# Nanobody mutations at the surface of a conserved domain protein

The binder, a nanobody, covers a surface of its target, a conserved domain protein, that spans the N-terminal residues, a central loop and helix, and a strand near the C-terminus. Much of this surface is nonpolar side chain or exposed backbone.

Target: MAFSYKPLFKLLVDRSMKKTDLIKEIGFSSATLAKLGKGEPISGENMGKLCAYFHCQPGDLVIFVEE

Starting nanobody: EVQLVESGGGLVQAGDSLRLSCTASGRTSGIYFAAWFRQAPGKEREFVSVIFLSDGRGDYADSVRGRFSISADSAKNTVYLQMNSLKPEDTAVYYCAVWDFSSGGGRSFESMFGHWGQGTQVTVSS

Predicted structure:
């Protein structure tokens, strides 16, 4: 079982945003962006920041996938 | 801090059903996911099932899909694992875990869970 952030990436496209915009808009580090790109879990605090920014729930931003 | 207590384990025969419960106490707001893992003697801990607490969607390991069902009762701060058609290979200590605001990141699905229960033993005899 693993994460996919495809729902988040679709939301970014729909909002005309790039992944790097999360640095300036939310304050993510480049390390956090790398985790998103690799499908690795980010911290719960950073998940909370995404949800606050986009007014959504964690289930709107990730999907579980088999490896 | 959230504390998790599992219950409902026991000794049953192959083909029987059990329902496990995981009750959260303490800080229970900000829990994103709850999951069940299990560890058989001499084996690594493995994923069983996960639930999104916001909308109740669940997913399952292939070995339990169609036999196990995960659900939640937010009023009781409790997550359930209904285990049907139990097999001897389901014998394990079952752990619940949550991913919440205070949980760290990780490299794997299991490693991101910051809070774990003590486990409950399920034994399925043939």
């Amino acid at each position: 079982m693993a994460f996919s952030y495809k729902p988040l990436f679709k939301l970014l496209v729909d909002r005309s945003m790039k992944k790097t915009d999360l640095i300036k808009e939310i304050g993510f580090s480049s390390a956090t962006l790398a985790k998103l790109g690799k499908g690795e879990p980010i911290s719960g605090e950073n998940m909370g920041k995404l949800c606050a920014y986009f007014h959504c729930q964690p289930g709107d931003l990730v999907i579980f996938v088999e490896e | 801090e959230v504390q998790l207590v599992e219950s409902g384990g026991g000794l049953v025969q192959a083909g029987d059903s059990l329902r496990l419960s995981c009750t959260a106490s303490g800080r229970t707001s900000g829990i994103y996911f709850a999951a069940w893992f299990r560890q058989a003697p001499g084996k690594e801990r493995e994923f069983v099932s996960v639930i999104f607490l916001s909308d109740g969607r669940g997913d399952y390991a292939d070995s339990v899909r169609g036999r196990f069902s995960i659900s939640a009762d937010s009023a009781k701060n409790t997550v359930y694992l209904q285990m049907n058609s139990l097999k001897p290979e389901d014998t394990a200590v079952y752990y619940c875990a949550v991913w919440d605001f205070s949980s760290g990141g990780g490299r794997s699905f299991e490693s991101m869970f910051g809070h774990w229960g003590q486990g409950t033993q399920v034994t399925v005899s043939s």

All structures and binding changes here are computed predictions, not measurements. Numbering is sequential along each chain rather than following an antibody scheme. Each mutant is built from and compared with the template, the best design so far.

## Y32F, R57G and G104T

In the binder, Y32 of CDR1 hydrogen-bonds to the backbone of target G44 and contacts G44, M47 and P58. R57 of CDR2 bonds to the target's G59 backbone, and G104 of CDR3 grazes target I42 and S43.

The mutations are predicted to make the binder far less sticky toward the target. No reliable pose emerges, though removing two hydrogen-bonding groups may contribute.

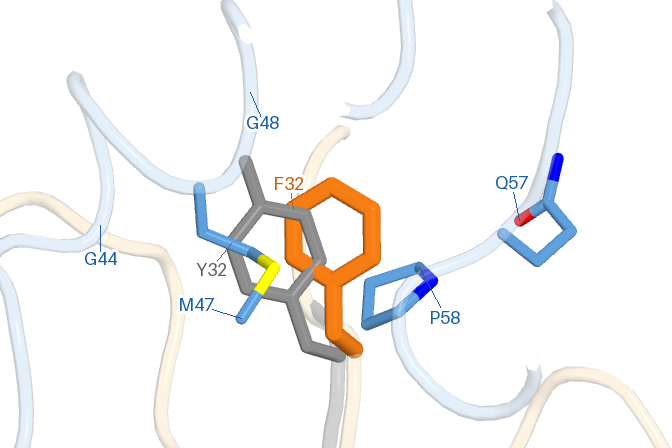
Y32F overlaid on the template pose near target G44, M47 and P58, with the old side chain gray, the new orange and target residues blue. In every panel, a dashed line is a polar contact in that particular model; some don't hold up in repeat predictions, and the text doesn't count them.

## W99F, F101Y and M112N

All three sites lie in CDR3. W99 rests against target G44 and M47, F101 contacts target E45 and shares a backbone hydrogen bond with it, and M112 meets target F3 and P41.

In short, binding is likely much worse. The model cannot place this mutant with confidence. A smaller ring at 99 and a polar amide at 112 may cover the nonpolar surface poorly.

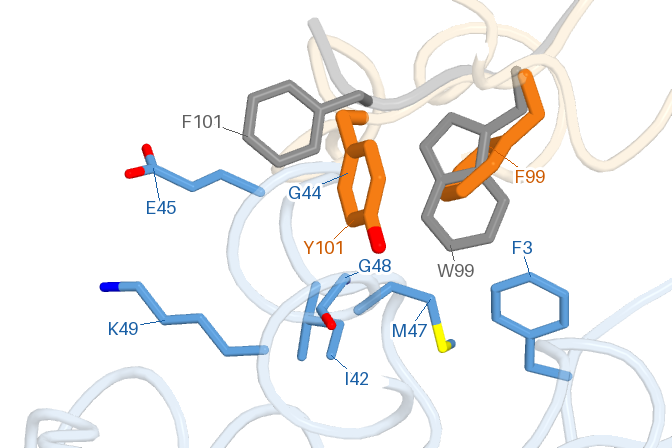
W99F and F101Y overlaid on the template pose near target G44, E45 and M47.

## Y32F, W99F and M112N

Binder Y32 and W99 both lie against target G44 and M47, while M112 covers target F3 and P41.

The predicted outcome is a large loss of binding, again with an uncertain pose. The losses above therefore need not depend on R57G, G104T or F101Y.

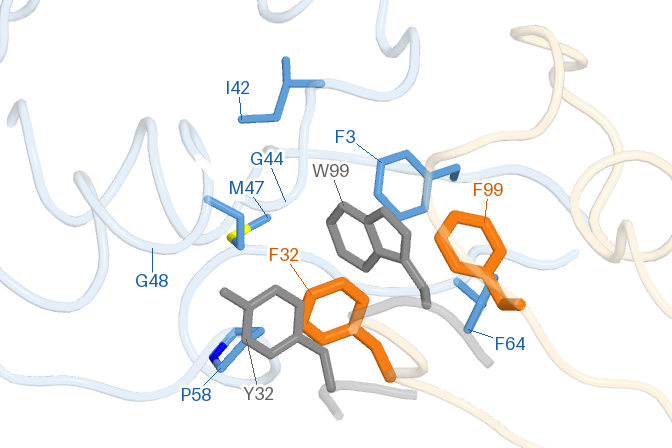
Y32F and W99F near target G44, M47 and P58.

## F101L, G106T and F109W

In CDR3, F101 and G106 form backbone hydrogen bonds with target E45 and P41, respectively. F109 contacts target M1, F3 and F64.

With these mutations, predicted affinity rises, and this mutant becomes the template. The pose shifts: L101 meets target M47, and T106 bonds to target K35 and touches S43. W109 spreads across target A2, F3, Y5, E40 and P41 and bonds to the G39 backbone. Binder Y32 leaves target G44 and M47 and gains Q57. Tryptophan's larger ring and NH donor plausibly help, although no mutation is tested alone.

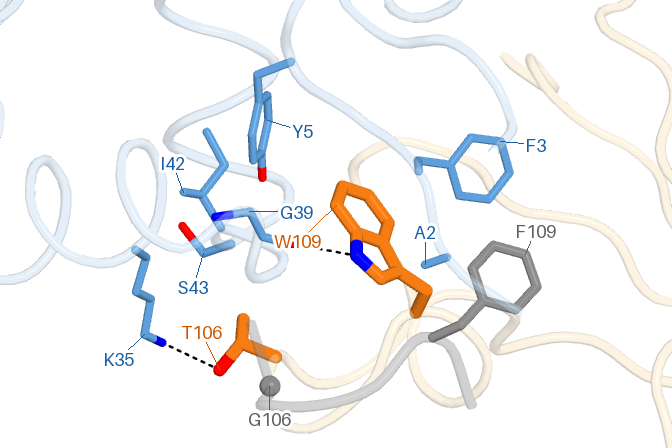
F109W and G106T near target F3, Y5, K35 and G39.

## F52W, L101F and T106P

F52 of CDR2 contacts target F3 and G59. Binder L101 sits on target M47, and T106 bonds to target K35.

The modelled binder becomes much less sticky and has no dependable pose. Proline lacks threonine's hydroxyl and restricts the loop, while the larger rings may crowd the shifted interface.

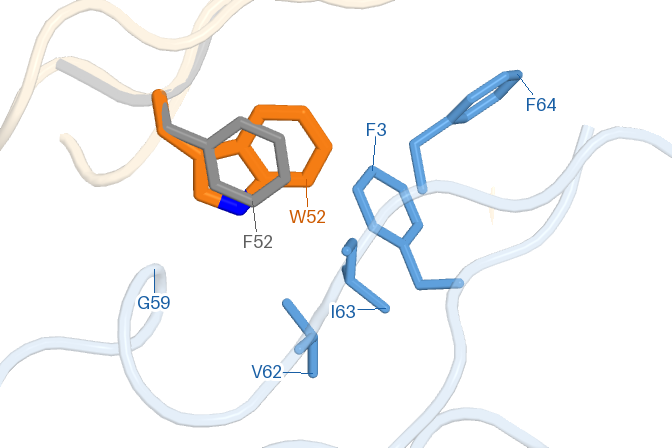
F52W overlaid on the template pose near target F3, G59 and V62.

## Y32F, D59N and S108D

Binder Y32 contacts target Q57 and P58, D59 of CDR2 lies against target F64, and S108 of CDR3 skims target P41.

The short version is likely worse binding. F32 trades target Q57 for M47, while N59 and D108 keep their predecessors' contacts. Binder S103 and W109 gain hydrogen bonds to the target backbone, but F33 loses target F3 and G59, and W99 loses P58. The lost packing may outweigh the added bonds.

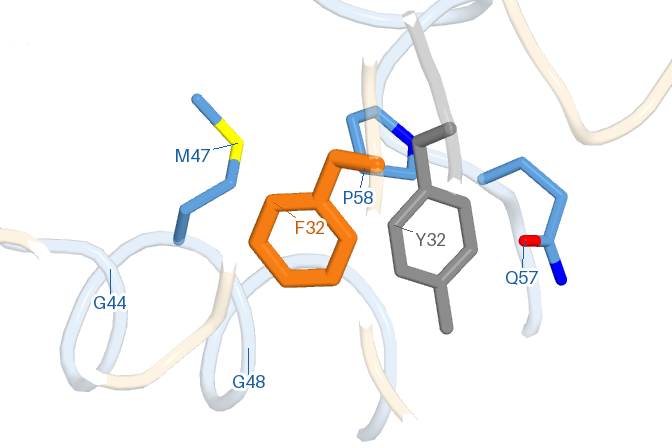
Y32F near target M47, Q57 and P58.

## Y32L, W99Y and L101K

These binder residues cover one patch: Y32 touches target Q57 and P58, W99 touches M47 and P58, and L101 touches M47.

The computed result is a large loss of binding, with no settled pose. Two smaller side chains and a new charge probably suit this nonpolar patch poorly.

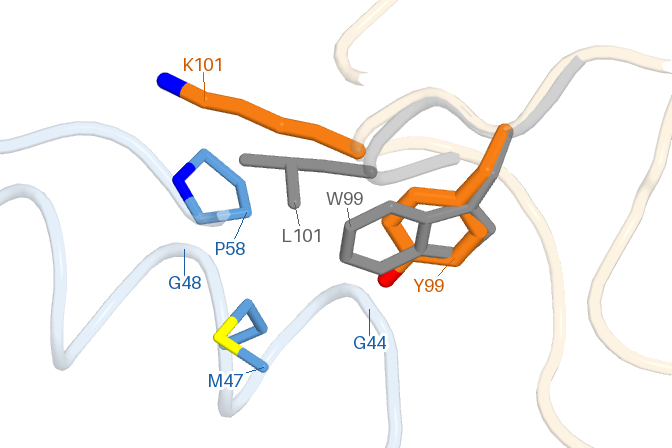
L101K and W99Y overlaid on the template pose near target M47 and P58.

## F33Q, D59F and W99S

F33 of CDR1 spans target F3, P58, G59 and V62. Binder D59 meets target F64, and W99 covers target M47 and P58.

When these mutations enter the binder, predicted affinity falls sharply and the pose is unresolved. Replacing two central aromatics with polar groups likely removes more packing than F59 can supply.

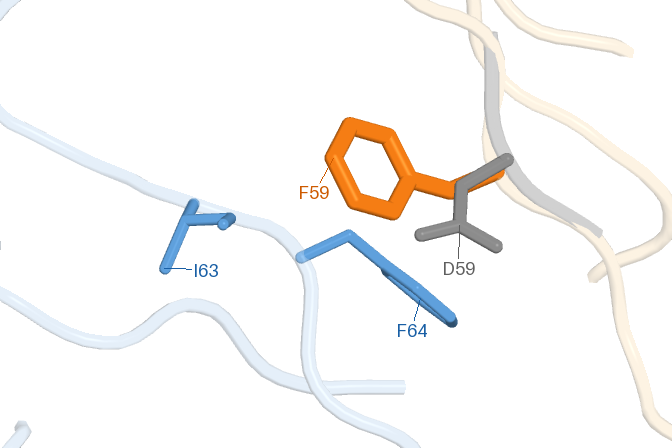
D59F overlaid on the template pose near target I63 and F64.

## Y32L, T106G and W109F

Binder Y32 contacts target Q57 and P58, T106 bonds to target K35, and W109 reaches from target A2 to P41, bonding to G39.

This set is expected to leave the binder far less sticky. No trustworthy pose results. The two reversions remove hydrogen-bonding side chains, and leucine may replace the ring at 32 poorly.

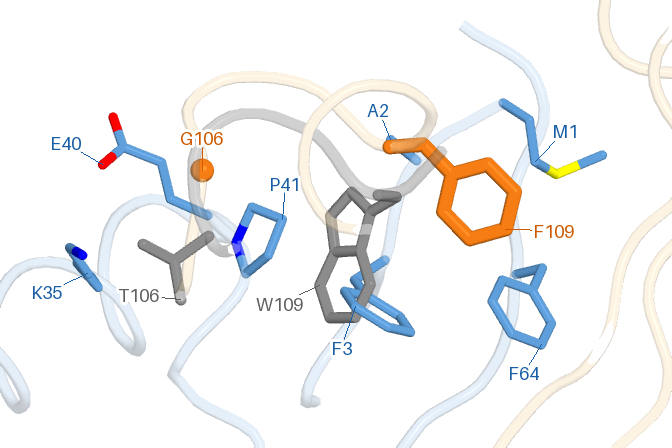
W109F and T106G near target F3, K35 and P41.

## L101A, S108I and M112E

In CDR3, L101 touches target M47, M112 rests on target P41, and S108 only brushes that proline.

In brief, binding is likely much worse, and the placement is uncertain. Alanine offers little packing, and glutamate may put a charge against a nonpolar ring.

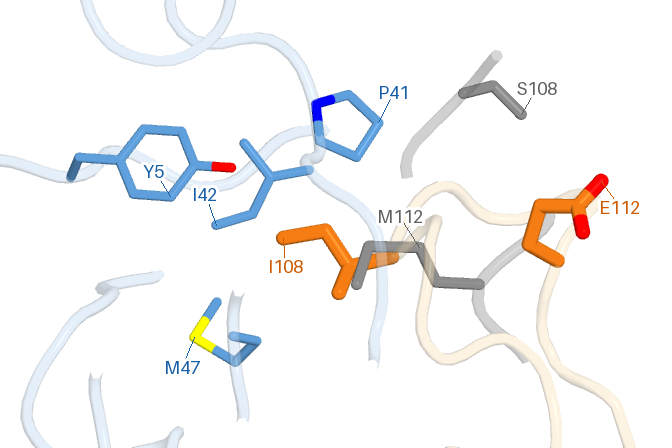
S108I and M112E overlaid on the template pose near target Y5 and P41.

## Y32F, R57P and L101F

Binder Y32 and L101 cover target Q57, P58 and M47, while R57 bonds to the target's G59 backbone.

The outcome is a large predicted loss of binding, without a credible pose. Proline may distort CDR2, but the other two mutations also appear in earlier losses.

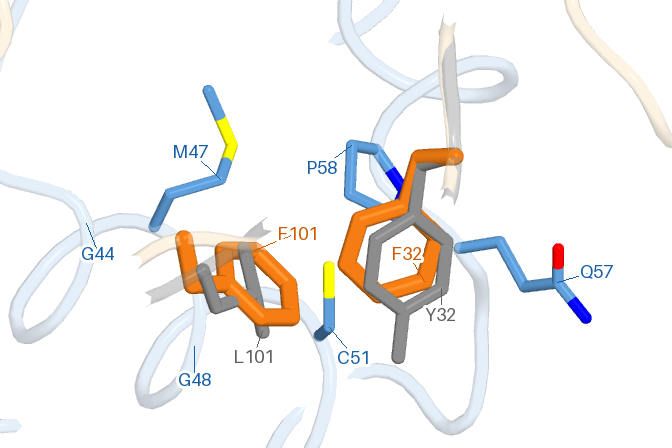
L101F and Y32F overlaid on the template pose near target M47 and P58.

## R57S, D59T and T106V

Binder R57 and T106 hydrogen-bond to target G59 and K35, respectively, and D59 contacts target F64.

With this set, computed affinity drops steeply and no pose is well supported. Valine keeps threonine's shape without its hydroxyl, and serine lacks arginine's reach, so both bonds may be lost.

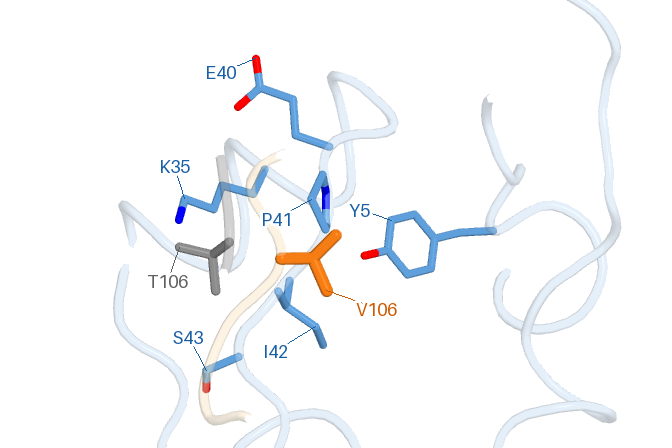
T106V overlaid on the template pose near target K35 and S43.

## L101Y, T106G and W109F

Binder L101 meets target M47, T106 contacts target K35 and S43, and W109 fills the surface around target F3, Y5 and P41.

The binder is predicted to become less sticky. The pose shifts and several starting contacts return: Y101 pairs with the target's E45 backbone, G106 with the P41 backbone, and F109 meets target M1, F3 and F64. G106 also bonds to target K35. This near reversal supports the template's L101, T106 and W109 as a set.

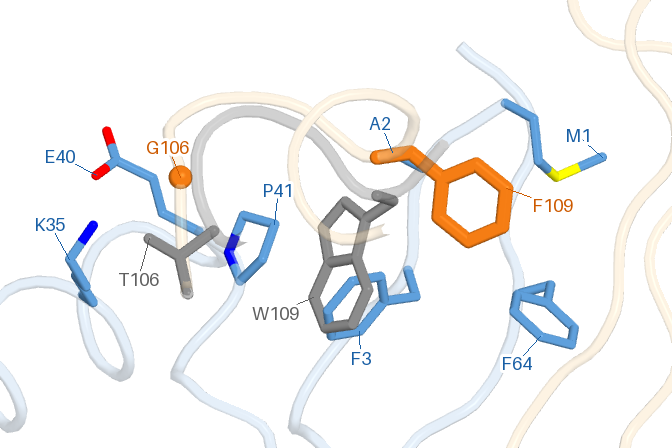
W109F and T106G near target M1, F3, K35 and F64.

## V50L, S54Y and D59L

In CDR2, V50 and D59 both contact target F64, while S54 makes only marginal contact with target Q57.

Put briefly, binding is likely far worse. With no reliable pose, contacts cannot explain this, although the added bulk may not fit.

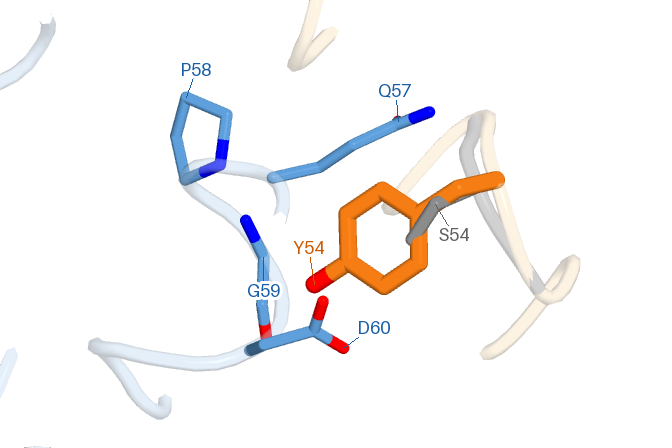
S54Y overlaid on the template pose near target Q57 and G59.

## Y32H, S54T and R57I

Binder Y32 contacts target Q57 and P58, S54 grazes target Q57, and R57 bonds to target G59.

The modelled outcome is a large loss of binding, with the placement in doubt. Histidine offers less nonpolar surface than tyrosine, and isoleucine's side chain cannot hydrogen-bond.

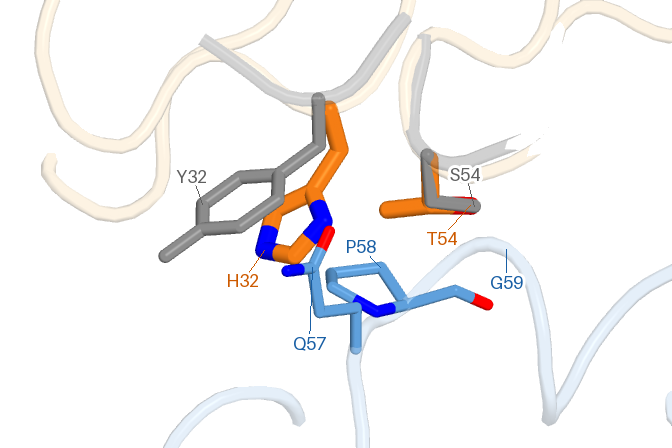
Y32H and S54T overlaid on the template pose near target Q57 and P58.

## F52L, D59E and S108R

Binder F52 contacts target F3 and G59, D59 lies on target F64, and S108 is at the fringe of target P41.

With these mutations, predicted affinity rises greatly, and this mutant becomes the template. L52 keeps only target G59, E59 stays on F64, and R108 remains peripheral. Binder W99 gains target F3 but loses M47. Binder S103 and G105 gain backbone hydrogen bonds to target G44 and K35, while R57 loses its bond and T106 leaves target S43. The smaller leucine may let CDR3 settle differently, but the mutated residues' own contacts do not explain the gain.

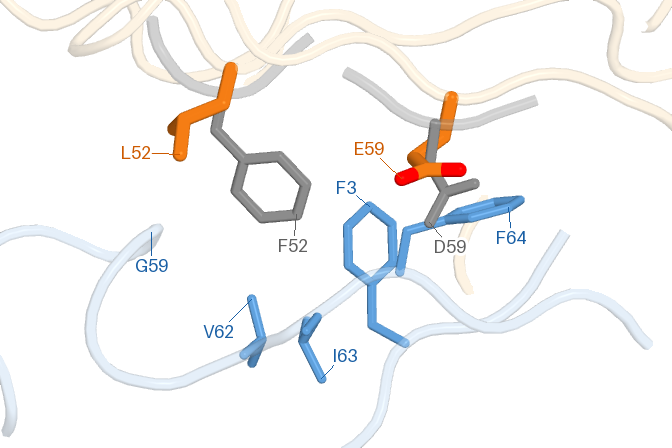
F52L and D59E near target F3, G59 and F64.

## Final design and target preferences

The best design carries F52L, D59E, F101L, G106T, S108R and F109W. It has a confidently modelled interface and is predicted to bind far better than the start.

Final nanobody: EVQLVESGGGLVQAGDSLRLSCTASGRTSGIYFAAWFRQAPGKEREFVSVILLSDGRGEYADSVRGRFSISADSAKNTVYLQMNSLKPEDTAVYYCAVWDLSSGGTRRWESMFGHWGQGTQVTVSS

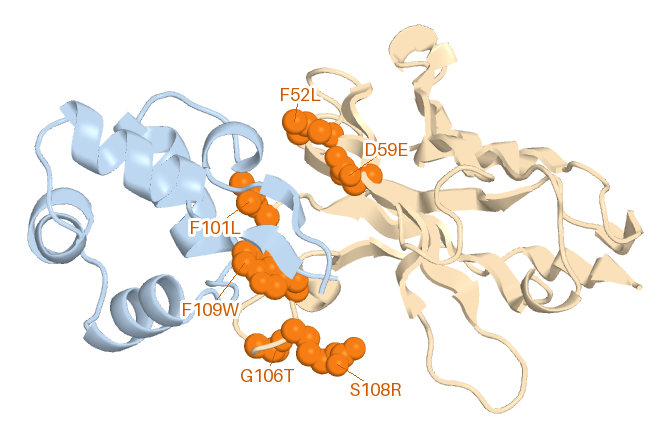
The final complex, with the target pale blue, the binder pale orange and mutated side chains as orange spheres.

The predictions favor nonpolar coverage of target F3, M47 and P58 by binder aromatics Y32, F33 and W99 and by leucine at 101. They favor tryptophan at 109, which combines broad packing with a bond to target G39, and methionine at 112 against target P41. Binder F47, V50 and E59 cover target F64, L52 rests on G59, and framework F37 and F47 meet M1. The CDR3 backbone supplies hydrogen bonds to target K35 and G44.

The predictions disfavor mutants that shrink the aromatics at 32, 33 or 99, put charged or polar groups in place of L101 or M112, add bulk in CDR2, or introduce proline at 57 or 106. Because every mutant combines several mutations, these preferences remain inferences about individual positions.